The target was a bacterial protein containing a DUF1902 domain. The site lay where two loops meet a stretch of strands and a helix, and it mixed hydrophobic and charged side chains.

Target sequence: MSVIFEATIKVDNTNSWFIELKDTVDGRVELCEDLDVFEVKMLELSQDYGGNVDEVKWLKDDNVSPIIIDEIRIKMAQTKAKIEEERGESLTPKDSL

Starting binder, a 123-residue nanobody: EVQLLESGGGEVQPGGSLRLSCAASGFTFDIAASSWYRQAPGKQREWVSTIKQDGTTHYAESVKGRFTISRDNAKNTLYLQMSSLRAEDTAVYYCATTVTYRVRGLKRSRRYWGQGTLVTVKP

This is the structural model for those sequences.
Amino acid sequence: MSVIFEATIKVDNTNSWFIELKDTVDGRVELCEDLDVFEVKMLELSQDYGGNVDEVKWLKDDNVSPIIIDEIRIKMAQTKAKIEEERGESLTPKDSL
Amino acid sequence: EVQLLESGGGEVQPGGSLRLSCAASGFTFDIAASSWYRQAPGKQREWVSTIKQDGTTHYAESVKGRFTISRDNAKNTLYLQMSSLRAEDTAVYYCATTVTYRVRGLKRSRRYWGQGTLVTVKP
């Protein structure tokens, strides 16, 4: 059985984006205001599975504009590159949009 | 006020069977899922099995085919039927229950833990 998390991009009533991170195995939900919080919550949830998550499914609410999606993708690429430089390792594609 | 109490642990020979129970009380929120976890000495806690609100079950690969999770809603009790037990199944077993609720329309969750019951599979 695969460990699958769902990361849903949402926009609040001030038009600021956030990520609803759901562990589909046990129903845990975390709200992540930025990618730093998302990384922390991803690690915290994954600890139940020995740090292994088989898939992160990226979803978005209907009211999330393509501009917001592009911003998040750029920030994720910048964060991935920074982490790989600092840690000397390549991150897996399942951590990206 | 929320309480989860495990029972049914003990010593067993390899190939033996045990049934664990987890009695739940005090829940006032929607239960999304109930799960079993285990922690062997010196190791990280490991997910074992989950039963969701809709009855869907999931198992870790290491226990699939040997363990069966079930729930009796009338008794508010979660079960784990363990069979074909092996030495590597020796651990403290914990039940956990995840509830969900909404704050200003946003979904949130909380996980409650029992205190654990020891299962020892003799060499």
């Amino acid at each position: 059985m695969s460990v699958i998390f769902e990361a849903t991009i949402k926009v609040d009533n001030t038009n600021s984006w956030f990520i609803e991170l759901k562990d589909t195995v046990d129903g845990r939900v975390e709200l992540c205001e930025d990618l730093d919080v998302f990384e922390v919550k991803m690690l915290e949830l994954s600890q139940d599975y020995g740090g292994n998550v088989d898939e992160v499914k990226w979803l978005k609410d209907d009211n999330v504009s393509p501009i917001i999606i592009d911003e998040i993708r750029i920030k994720m690429a910048q964060t991935k590159a920074k982490i790989e430089e600092e840690r000397g390792e390549s991150l897996t594609p399942k951590d990206s949009l | 006020e929320v309480q989860l109490l495990e029972s049914g642990g003990g010593e067993v020979q390899p190939g033996g069977s045990l049934r664990l129970s987890c009695a739940a009380s005090g829940f006032t929120f929607d239960i999304a899922a109930s799960s079993w976890y285990r922690q062997a000495p010196g190791k990280q806690r490991e997910w074992v099995s989950t039963i969701k609100q809709d009855g869907t079950t999931h198992y870790a690969e290491s226990v699939k085919g040997r363990f069966t999770i079930s729930r009796d809603n009338a008794k508010n009790t979660l079960y784990l039927q363990m069979s074909s037990l092996r030495a590597e199944d020796t651990a403290v077993y914990y039940c956990a229950t995840t509830v969900t609720y909404r704050v200003r329309g946003l979904k949130r969750s909380r996980r409650y833990w029992g205190q654990g019951t020891l299962v020892t599979v003799k060499p």

Residues are numbered sequentially along each chain, not by an antibody scheme. The target's loops contributed M1, S2, T24, V25 and D26, its strands F18, E20, G27, R28, V29 and L31, and the helix D48 and Y49. All structures were modelled, so every effect on binding is a prediction rather than a measurement. Each variant was built on the current lead, initially the starting nanobody, and compared with it.

## Variant 1: S109M

S109, in the binder's CDR3, lay against target R28 and V29 and hydrogen-bonded to the V29 backbone. S109M was expected to weaken binding. The variant could not be placed reliably on the target. Methionine is longer than serine and has no hydroxyl, so it may have fitted poorly this close to the strand.

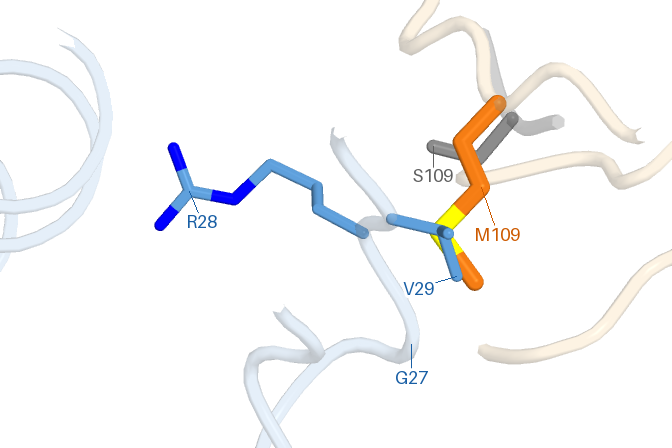
S109M laid onto the earlier pose beside target G27, R28 and V29, with the old side chain gray, the new one orange and target residues blue. The close-ups each come from a single predicted structure, whose polar contacts are dashed; the text goes by what most predictions agree on, which may be fewer bonds.

## Variant 2: K107L

K107 in CDR3 touched target V29, with its positive charge close to that of target K22. Following K107L, the binder was predicted to bind more tightly, and this variant became the current lead. Leucine kept the V29 contact, although a salt bridge between binder R45 and target D48 disappeared. The gain probably came from removing a repulsion while offering valine a hydrophobic partner.

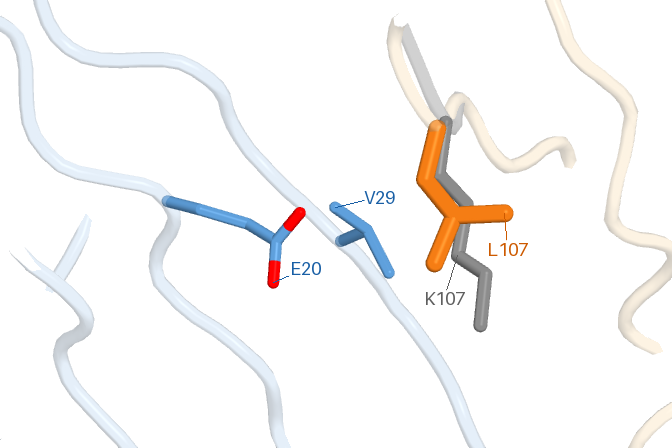
K107L with target E20 and V29.

## Variant 3: T98I

T98 in CDR3 hydrogen-bonded to the backbone of target D26 and rested against G27 and R28. The T98I variant showed greatly reduced predicted binding. No dependable bound arrangement emerged. Isoleucine keeps threonine's branched shape but lacks its hydroxyl, which may have mattered in this particular background.

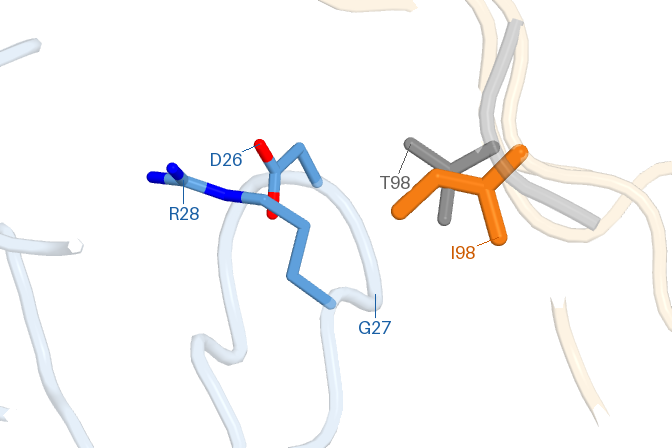
T98I laid onto the earlier pose, with target D26, G27 and R28.

## Variant 4: S35T/T50E/K52Y

S35 in CDR1 only grazed target D26. In CDR2, T50 contacted target V25, and K52 hydrogen-bonded to the backbone of target T24. With S35T/T50E/K52Y, the binder was modelled to grip the target far worse. Its position was too uncertain to assign contacts. A glutamate beside hydrophobic V25 and acidic D26 was a plausible liability, but none of these mutations was tested alone.

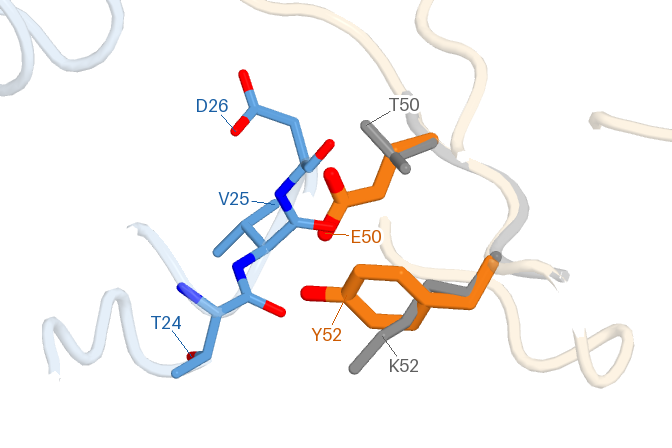
K52Y and T50E laid onto the earlier pose, with target T24, V25 and D26.

## Variant 5: Y59N

Y59 in CDR2 made only glancing contact with target M1. Y59N was expected to weaken binding. Asparagine brushed M1 just as lightly, so the contacts did not explain the loss. The aromatic ring may have supported the nanobody's own structure.

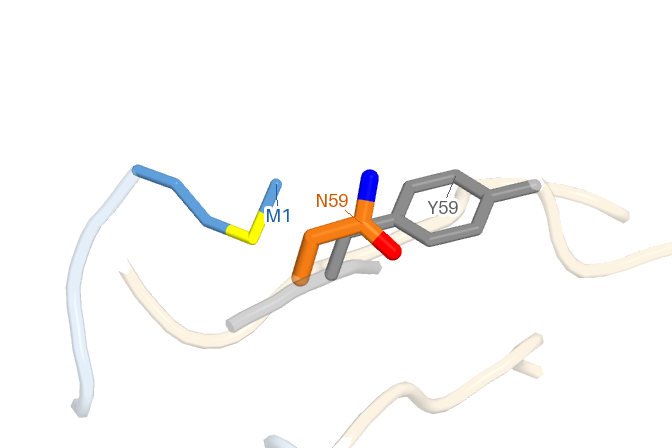
Y59N with target M1.

## Variant 6: R108H

R108 in CDR3 leaned on target L31. Following R108H, the binder was predicted to bind less tightly. Histidine only skimmed target V29 and L31, suggesting that arginine's long, flexible chain reached a hydrophobic surface that the shorter ring could not cover.

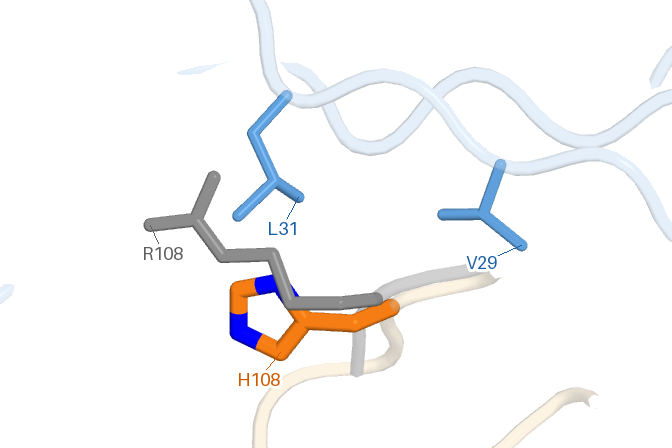
R108H with target V29 and L31.

## Variant 7: R111E

R111 in CDR3 formed salt bridges with target D26 and D48, and lay against target R28 despite their like charges. The R111E variant showed sharply reduced binding in the model. It had no well-defined position on the target. Reversing the charge probably turned attraction to both aspartates into repulsion, outweighing any benefit near R28.

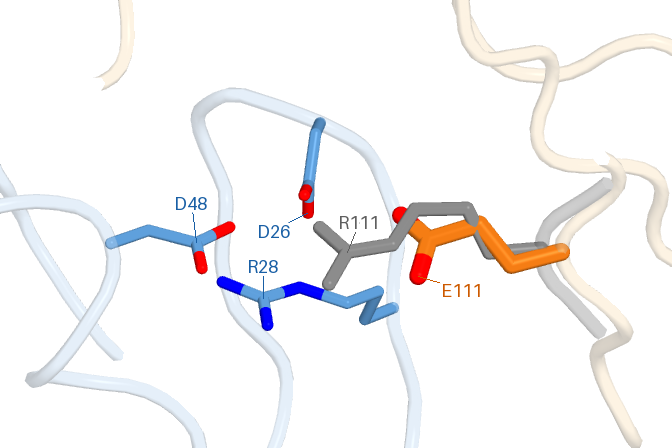
R111E laid onto the earlier pose, with target D26, R28 and D48.

## Variant 8: D54G

D54 in CDR2 had no consistent contact with the target. With D54G, the binder's predicted grip was far worse. The complex could not be modelled with confidence, and no direct contact accounted for the loss. Glycine allows more backbone freedom and may have loosened the CDR2 loop.

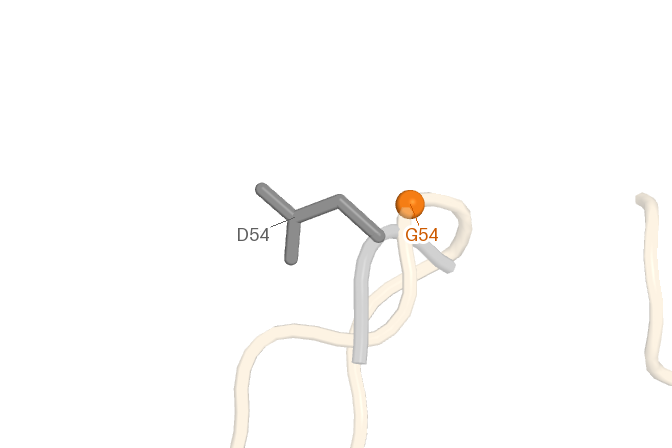
D54G, with no target residue near enough to draw.

## Variant 9: F29D

F29 in CDR1 likewise made no lasting contact with the target. F29D was expected to improve binding, and it joined K107L in the current lead. Aspartate did not engage the target either, so the contacts left the gain unexplained. An indirect effect on loop shape or overall charge was possible.

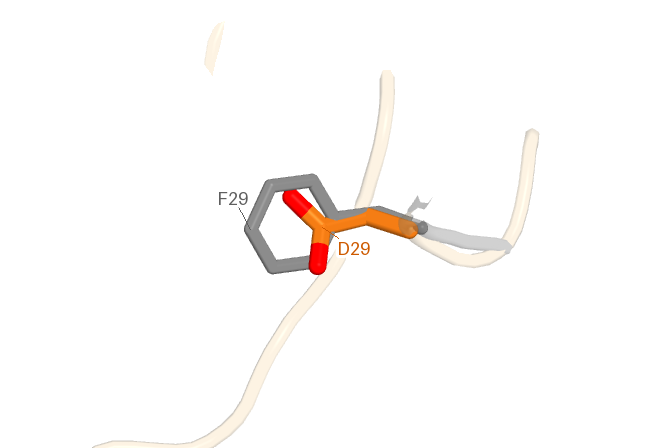
F29D, with no target residue near enough to draw.

## Variant 10: A33R/T50V/R111D

A33 in CDR1 sat against target D26, binder T50 touched target V25, and binder R111 bridged target D26 and D48. Following A33R/T50V/R111D, the binder was predicted to bind much less tightly. No reliable placement was found. As with R111E, an acid facing the aspartates was a likely cause, although the other mutations could have contributed.

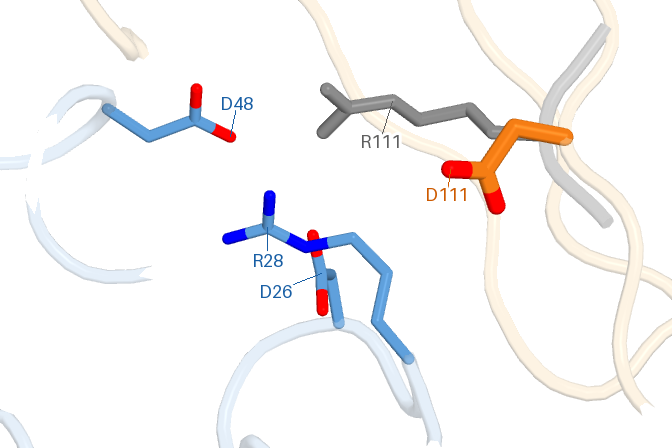
R111D laid onto the earlier pose, with target D26, R28 and D48.

## Variant 11: T98I

In the lead now carrying F29D, binder T98 still hydrogen-bonded to the target's D26 backbone and touched R28. The T98I variant again showed greatly reduced predicted binding. This time isoleucine could be seen resting against D26 and R28, while the hydrogen bond and the salt bridge from binder R111 to D26 were gone. In this background, nonpolar contact apparently did not compensate for those polar interactions.

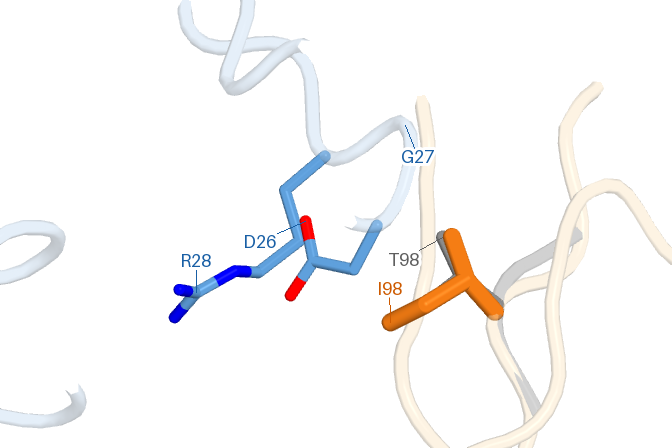
T98I with target D26, G27 and R28.

## Variant 12: R111K

Binder R111 still paired with target D26 and D48 and lay alongside R28. With R111K, the binder was computed to grip the target worse. Lysine retained both salt bridges and the R28 contact, so no lost partner explained the result. Arginine's broad, flat guanidinium group may have offered better hydrogen-bond geometry than lysine's amine.

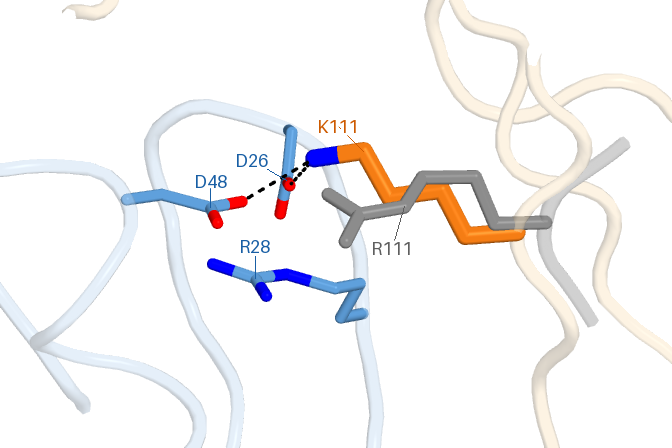
R111K with target D26, R28 and D48.

## Variant 13: H58W

H58 in CDR2 contacted target V25. H58W was expected to weaken binding. Tryptophan spread across target M1, T24 and V25, and binder T98 gained contact with target D26, but framework W47 lost its contact with target D48. The bulky ring may have shifted the binder, gaining surface locally at a cost elsewhere.

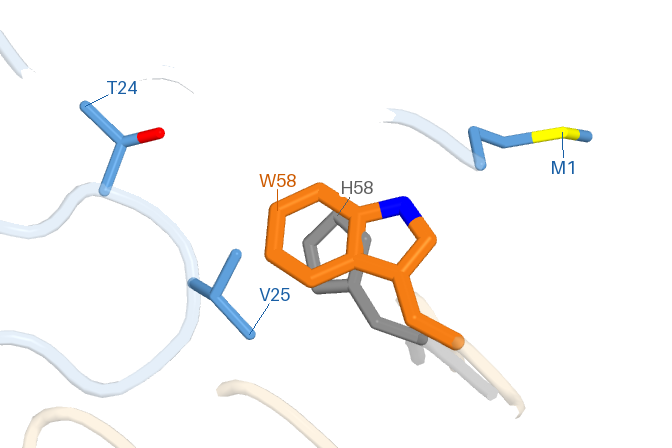
H58W with target M1, T24 and V25.

## Variant 14: Y59F

Binder Y59 remained at the fringe of target M1. Following Y59F, the binder was predicted to bind about as tightly as the current lead, which was retained. Phenylalanine made the same marginal contact. Taken with Y59N, this suggested that the ring mattered and the hydroxyl was dispensable.

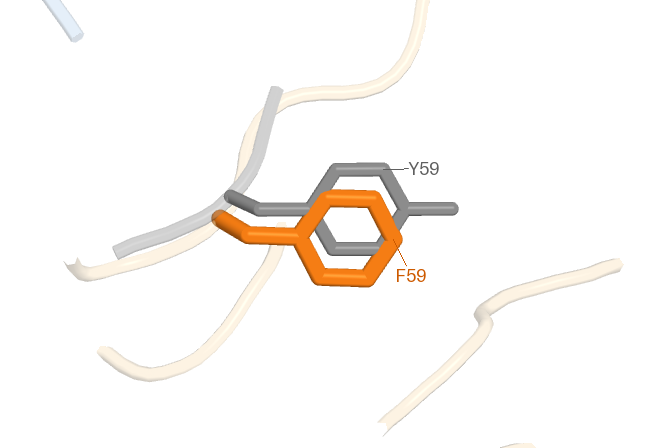
Y59F, with no target residue near enough to draw.

## Variant 15: K52N/H58Y/T98I

Binder K52 and T98 hydrogen-bonded to the backbones of target T24 and D26, respectively, and binder H58 touched target V25. The K52N/H58Y/T98I variant showed improved predicted binding and became the current lead. N52 only brushed T24 and V25, Y58 covered M1 and V25, and I98 lay against D26 and R28. Binder W47 lost contact with V25, and R111 lost both its D26 salt bridge and its packing against R28.

T98I alone had twice been strongly unfavorable, so one or both CDR2 mutations probably changed how isoleucine was accommodated. No single mutation could be credited, and the polar bonds to D26 were evidently not required in every background.

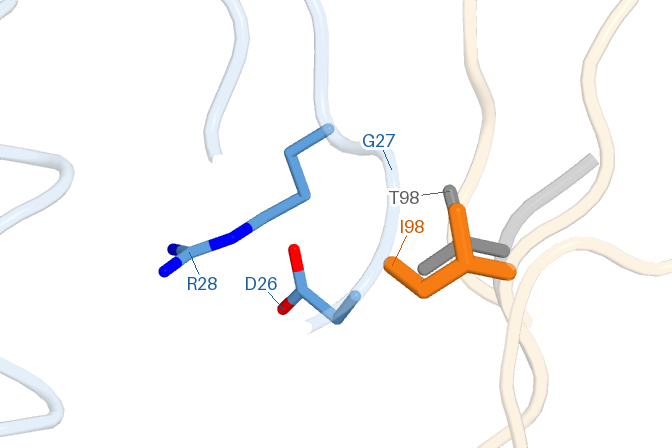
T98I with target D26, G27 and R28.

## Variant 16: L106R

L106 in CDR3 nestled against target F18 and L31. With L106R, the binder was predicted to grip the target far worse, and the lead was unchanged. The model gave no trustworthy bound position. A charged side chain probably suited this hydrophobic patch much less well than leucine.

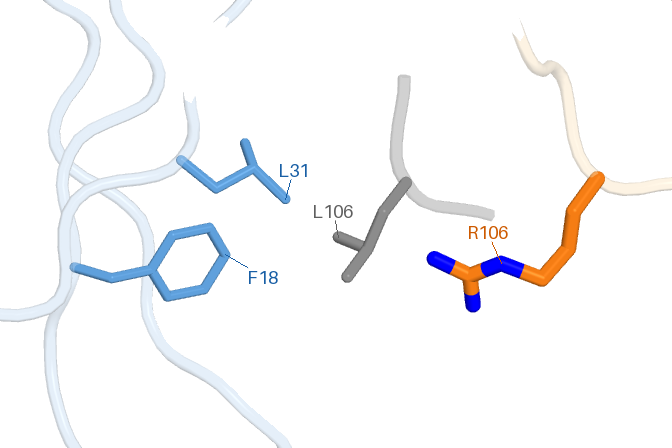
L106R laid onto the earlier pose, with target F18 and L31.

## The final design

The best design was variant 15, carrying F29D/K52N/H58Y/T98I/K107L. Its predicted binding was far better than that of the starting nanobody, and its interface was modelled with moderate confidence.

Final sequence: EVQLLESGGGEVQPGGSLRLSCAASGFTDDIAASSWYRQAPGKQREWVSTINQDGTTYYAESVKGRFTISRDNAKNTLYLQMSSLRAEDTAVYYCATIVTYRVRGLLRSRRYWGQGTLVTVKP

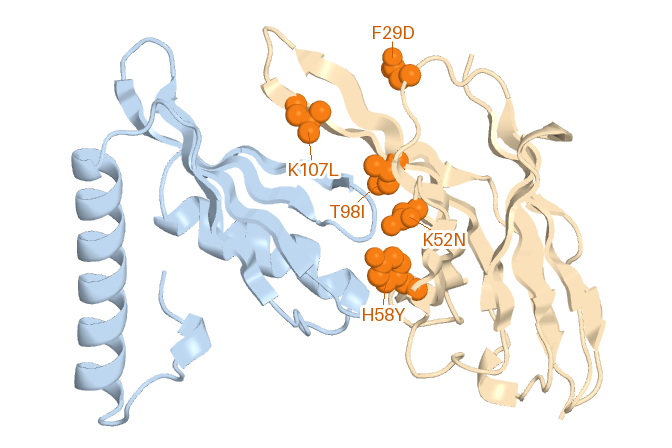
The final complex, with the target pale blue, the binder pale orange and side chains that differ from the start shown as orange spheres.

## What the target wants

Along the target's strands, the predictions favored hydrophobic CDR3 side chains: L106 against F18 and L31, and L107 against V29. Beside them, they preferred arginine to histidine at binder position 108, and a small serine at 109 bonded to the V29 backbone. The target's acidic D48 was met by a hydrogen bond from framework Y37 and a positive charge at 111, preferably arginine, while framework W47 covered D48 and Y49.

At the target's loops, binder A33 and T50 lay against D26, Y58 against M1 and V25, and I98 against D26 and neighboring R28. Isoleucine at 98 was favored only when introduced with N52 and Y58. Away from close contact, the predictions favored aspartate at binder positions 29 and 54 and an aromatic ring at 59. They argued against an acid at 111, positive charge at 106 or 107, methionine at 109, tryptophan at 58, glycine at 54, and T98I on its own.